Client: A tyrosine sits on a helix of my target, the H15 domain of histone H1 from Euphorbia esula. What would suit the surface around it?

Target: SHPSFFEMISDAISTLKERTGSSQYAINKFVEDKHKQLPSNFRKLLLFHLKKLVASGKLVKVKNSFKLPS

Starting minibinder: NNNKKKKMKRIIKKMKKYIKYFAKKIGDQKMADLMLSLLDNPEEEDLEDEVEELFDVFLAKAKSPKIKKEIKKARKEMRKEMQ

Computed backbone of the complex, before any changes:
């Protein structure tokens, strides 16, 4: 099993600490490196959740990068 | 628009060729698999920024100045395609 998508995404962004936010590539790589029991469609699910979290205000998108709200 | 979609498809096709090429030069097929997956359904407004991010990844993983020079040349060519 794995944590929720929000938990995994938050962990990735917080850990990577990139000044301009974390890209889709960086978040995918971080989560895939850390968790080995991910569904086969994880990359599509991750993108879906990134979009949903931005729409709900739990993430902020800047160009092709994602940040946690201040 | 039909012209904008044609341009997007051309950019994706060319970017996929660079991903395969640089995966061999860098020796990292896992990188290539992830990058190819990210290009399957790109957002139209995000494509240019995604391409730039992927070139940043190439440069970060390149081990030699020769490979970095090739990456920079390919990046220049892709920027011309995206104009």
């Amino acid at each position: 099993s794995h944590p929720s998508f929000f938990e995994m995404i938050s962990d990735a962004i917080s850990t990577l600490k990139e000044r301009t936010g974390s890209s889709q590539y960086a978040i995918n790589k971080f989560v895939e490196d850390k968790h080995k029991q991910l569904p086969s469609n994880f990359r599509k699910l991750l993108l879906f959740h990134l979009k949903k979290l931005v729409a709900s205000g739990k993430l902020v998108k800047v160009k092709n990068s994602f940040k946690l709200p201040s | 628009n039909n012209n904008k979609k044609k341009k997007m498809k051309r950019i994706i096709k060319k970017m996929k060729k660079y991903i395969k090429y640089f995966a061999k030069k860098i020796g990292d097929q896992k990188m290539a698999d992830l990058m190819l997956s990210l290009l399957d359904n790109p957002e139209e407004e995000d494509l240019e920024d995604e391409v730039e991010e992927l070139f940043d990844v190439f440069l970060a993983k390149a081990k030699s100045p020769k490979i970095k020079k090739e990456i920079k040349k390919a990046r220049k060519e892709m920027r011309k395609e995206m104009q």

Consultant: Every structure and outcome here is a prediction, with no experiment behind it.

Client: The starting binder has no reliable pose, so no contacts to cite. Do L to I at position 34, K to R at 72 and E to M at 81 leave binding unchanged?

Consultant: No, predicted binding rises, making this mutant the baseline. Binder I34, on helix 2, nestles against target Y25, N28, K29 and E32. The other two make no lasting contact, so isoleucine plausibly contributes, though it isn't tested alone.

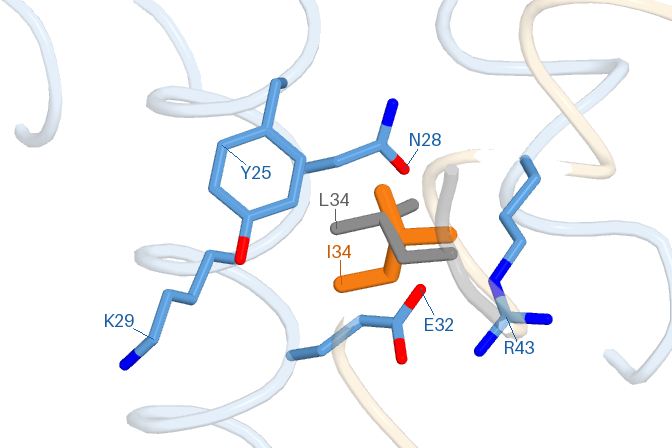
L to I at 34 (old side chain gray, new orange), with target Y25, N28, K29 and E32 in blue. The close-ups each come from a single predicted structure, whose polar contacts are dashed; the text goes by what most predictions agree on, which may be fewer bonds.

Client: Is M to L at 35, L to E at 38 and N to L at 41 a downgrade? M35 touches target Y25, and L38 touches Q24 and Y25.

Consultant: Yes, a large predicted downgrade, with no dependable pose. Putting charge against the target's aromatic ring may be costly.

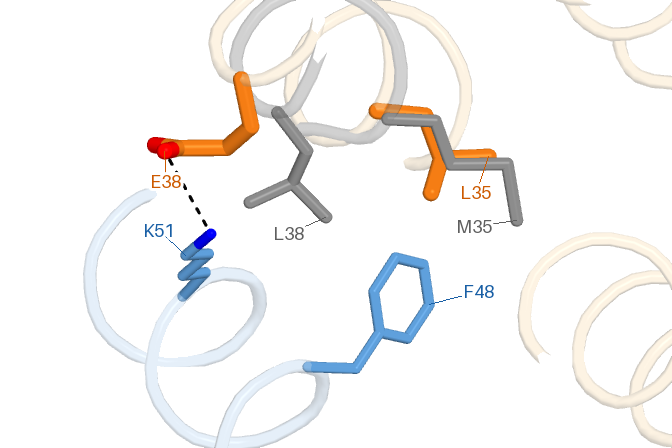
Substitutions at 35 and 38, old binder overlaid on the new pose, with target F48 and K51.

Client: Do K to R at 30, E to G at 53 and R to K at 72 weaken or strengthen binding? K30 grazes target E32 and D33; E53 hydrogen-bonds to target S23.

Consultant: They greatly weaken predicted binding, leaving the pose uncertain. Glycine cannot make that side-chain bond and may loosen binder helix 3.

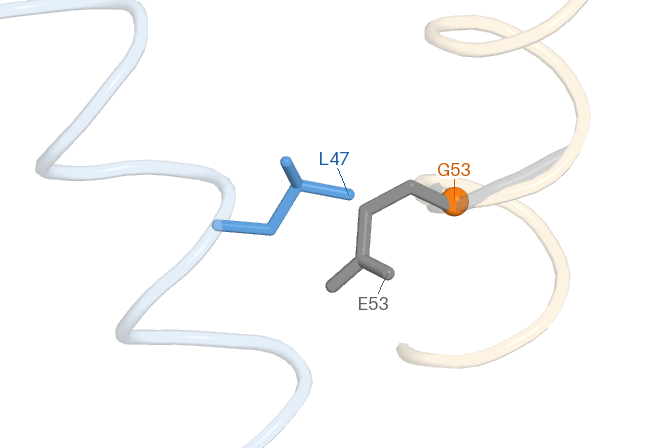
E to G at 53, old binder overlaid on the new pose, with target L47.

Client: Do L to H at 38 and K to W at 61 make a better binder? L38 meets target Q24 and Y25; binder K61 lies near target K29, another positive charge.

Consultant: No, a slightly poorer one is predicted. H38 touches target Y25 and L47, W61 has no steady partner, and binder I34 loses Y25. Altered packing may outweigh any relief from repulsion.

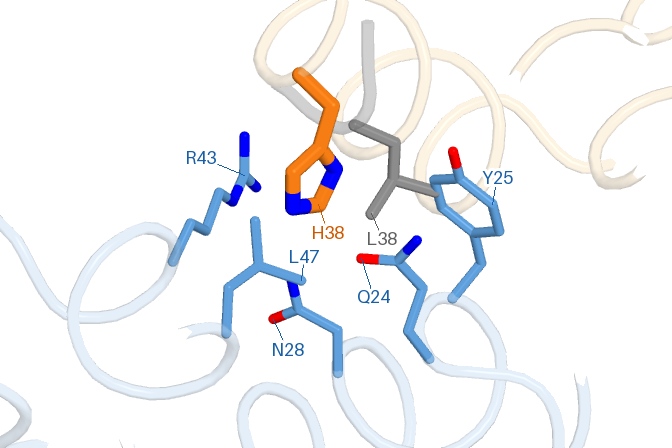
L to H at 38, with target Q24, Y25 and L47.

Client: Do I to W at 34 and E to Y at 43 leave binding unchanged? I34 sits against target Y25, N28, K29 and E32; loop residue E43 salt-bridges target K51.

Consultant: No, computed binding falls sharply, and no convincing pose emerges. Tryptophan may be too bulky, and tyrosine lacks the bridging charge.

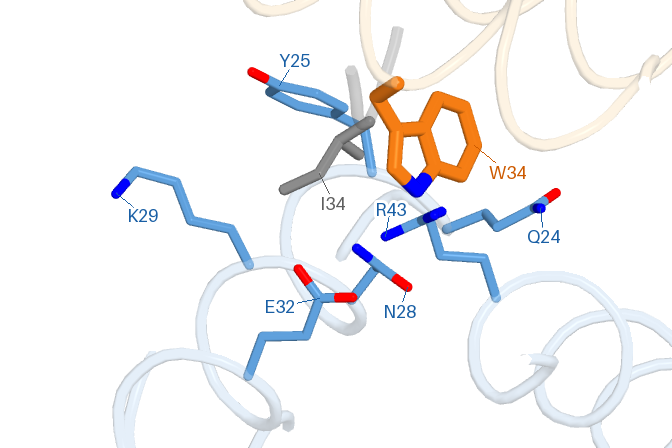
I to W at 34, with target Y25, N28, K29 and E32.

Client: Is L to M at 38 with E to Q at 50 a downgrade? L38 rests on target Q24 and Y25; E50, on helix 3, hydrogen-bonds to target N64.

Consultant: No, a large predicted upgrade, and the new baseline. M38 keeps both partners, while Q50 only brushes target Q24 and N64. Binder E53 now hydrogen-bonds to N64, and binder K30 to target E32's backbone. Flexible methionine may fit better, but either substitution could be responsible.

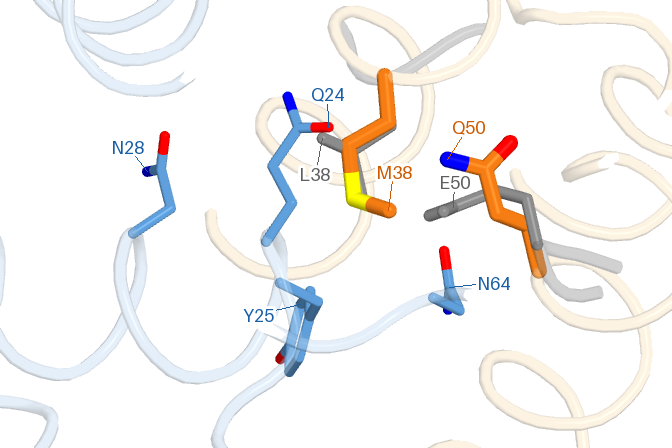
Substitutions at 38 and 50, with target Q24, Y25 and N64.

Client: Do K to R at 30 and E to D at 43 weaken or strengthen binding? K30 bonds to target E32 and D33, near positively charged K36; E43 pairs with target K51.

Consultant: They slightly strengthen predicted binding, so both join the baseline. R30 keeps the salt bridge to target D33 but loses E32 and nears K29. D43 bridges both target K51 and K61, possibly explaining the gain.

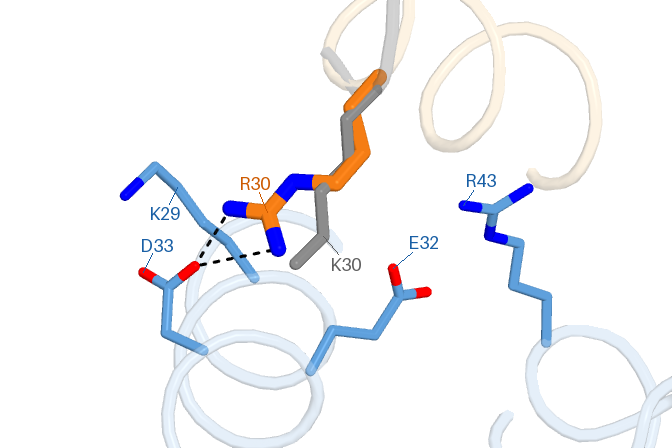
K to R at 30, with target K29, E32 and D33.

Client: Do M to Q at 38 and N to I at 41 make a better binder? M38 lies against target Q24 and Y25; loop residue N41 skims target L47.

Consultant: No, a much poorer one is expected. Q38 touches target Q24 and hydrogen-bonds to Y25's backbone, while I41 leans on L47. That bond probably cannot replace nonpolar packing.

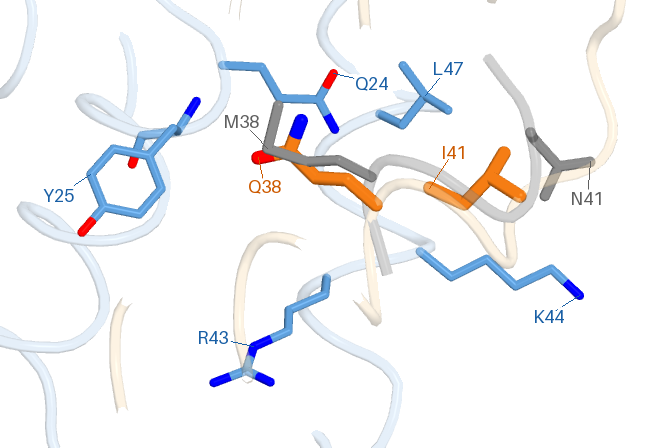
Substitutions at 38 and 41, with target Q24, Y25 and L47.

Client: Is N to L at 3, M to E at 38 and N to L at 41 a downgrade? N3, unlike the other two, has no regular target contact.

Consultant: Yes, a steep predicted downgrade. E38 retains target Q24 and Y25, adding a hydrogen bond to Y25's backbone, and L41 meets target L47. Stripping water from a carboxylate may cost more than these contacts repay.

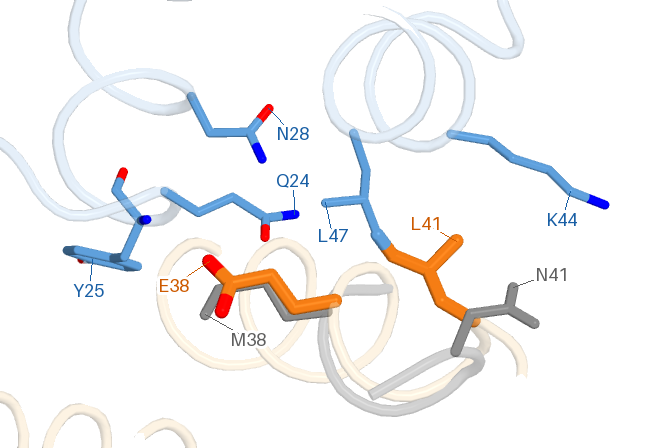
Substitutions at 38 and 41, with target Q24, Y25, N28 and L47.

Client: Do M to E at 38 and A to K at 60 weaken or strengthen binding? M38 contacts target Q24 and Y25; A60 has no stable partner.

Consultant: They weaken modelled binding greatly. E38 makes the same contacts as before, and K60 just reaches target E18. With position 41 unchanged, suspicion falls more on glutamate.

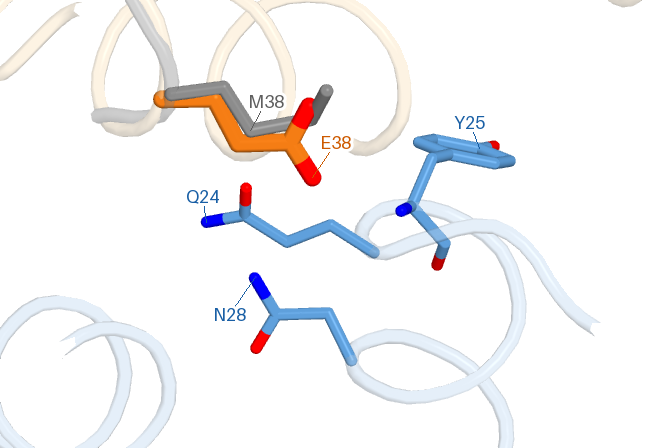
M to E at 38, with target Q24, Y25 and N28.

Client: Do S to D at 37 and M to Q at 38 make a better binder? S37 touches target R43; M38 covers Q24 and Y25.

Consultant: No, this mutant is predicted to be far poorer. D37 salt-bridges target R43, but Q38 loses Y25 and binder D43 loses target K51. The added ion pair apparently cannot compensate.

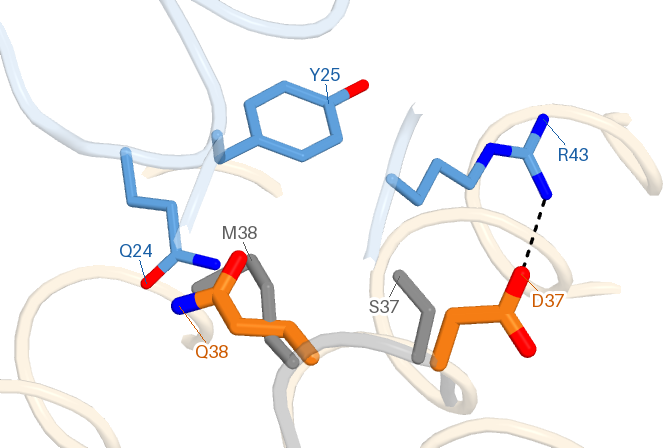
Substitutions at 37 and 38, with target Q24, Y25 and R43.

Client: Do R to Y at 30 and D to W at 49 leave binding unchanged? R30 pairs with target D33; D49 rests on target N64.

Consultant: No, predicted binding drops steeply. Y30 contacts target K29 and E32, and W49 spreads over target Q24, L47, K61 and F66. Binder D46 loses its bridge to K61, and E53 its bond to target S23, suggesting the bulk displaces helix 3.

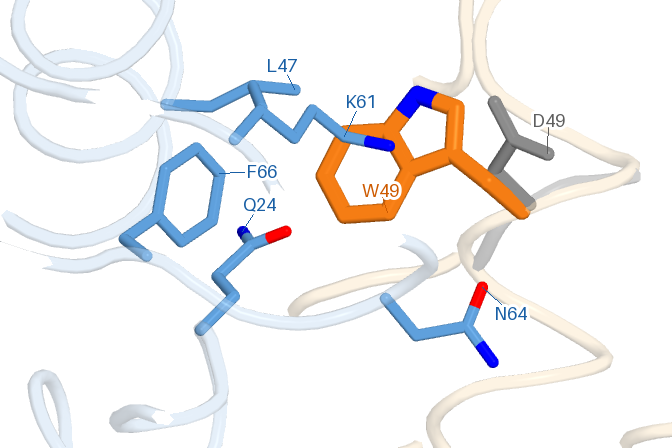
D to W at 49, old binder overlaid on the new pose, with target Q24, L47, K61 and F66.

Client: Is I to M at 34, E to G at 53 and K to E at 61 a downgrade? I34 touches target Y25, N28, K29 and E32; E53 bonds to target S23 and N64; binder K61 grazes Y25 and K29.

Consultant: Yes, a large computed downgrade. M34 trades target E32 for R43, G53 scarcely reaches N64, and E61 holds nothing steadily. The lost hydrogen bonds are a likely contributor.

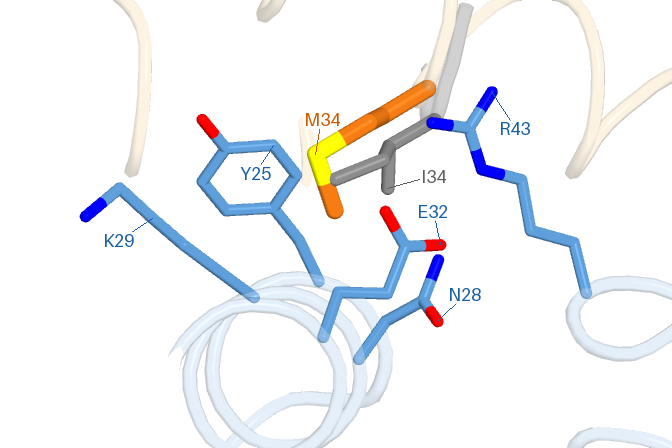
I to M at 34, with target Y25, E32 and R43.

Client: Do N to G at 41 and E to L at 53 weaken or strengthen binding? N41 brushes target L47; E53 bonds to target S23 and N64.

Consultant: They greatly weaken predicted binding, with no trustworthy pose. Leucine suits helices, so losing E53's polar group may matter beyond any helix loosening.

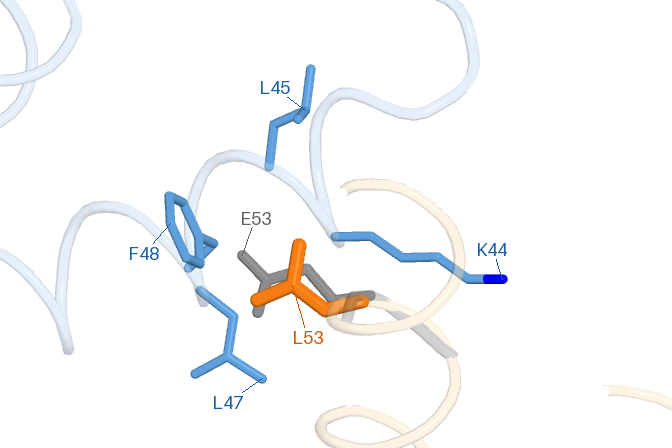
E to L at 53, old binder overlaid on the new pose, with target K44, L45, L47 and F48.

Client: Which design comes out best?

Consultant: The baseline carrying I34, R72 and M81, then M38 and Q50, then R30 and D43. It has a confident modelled interface and is predicted to bind far better than the start.

Its sequence: NNNKKKKMKRIIKKMKKYIKYFAKKIGDQRMADIMLSMLDNPDEEDLEDQVEELFDVFLAKAKSPKIKKEIRKARKEMRKMMQ

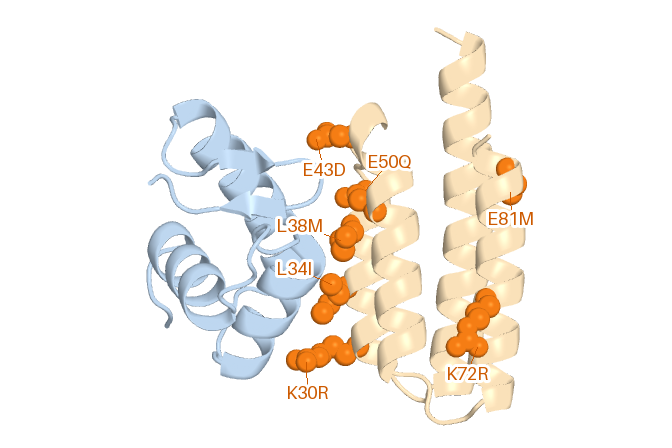
The final complex, target pale blue and binder pale orange, with side chains changed from the start as orange spheres.

Client: What does this target want from a binder?

Consultant: The predictions favor nonpolar side chains around target Y25: binder M31, I34, M35, M38 and V57. Around that patch, they favor acids at binder positions 43 and 46 facing target K51 and K61, a base at 30 for target D33, and glutamate at 53 for target S23 and N64.

They argue against glutamate or glutamine at 38, tryptophan at 34 or 49, and glycine or leucine at 53. Each came with other substitutions, so the repeated patterns at 38 and 53 are the firmest guide.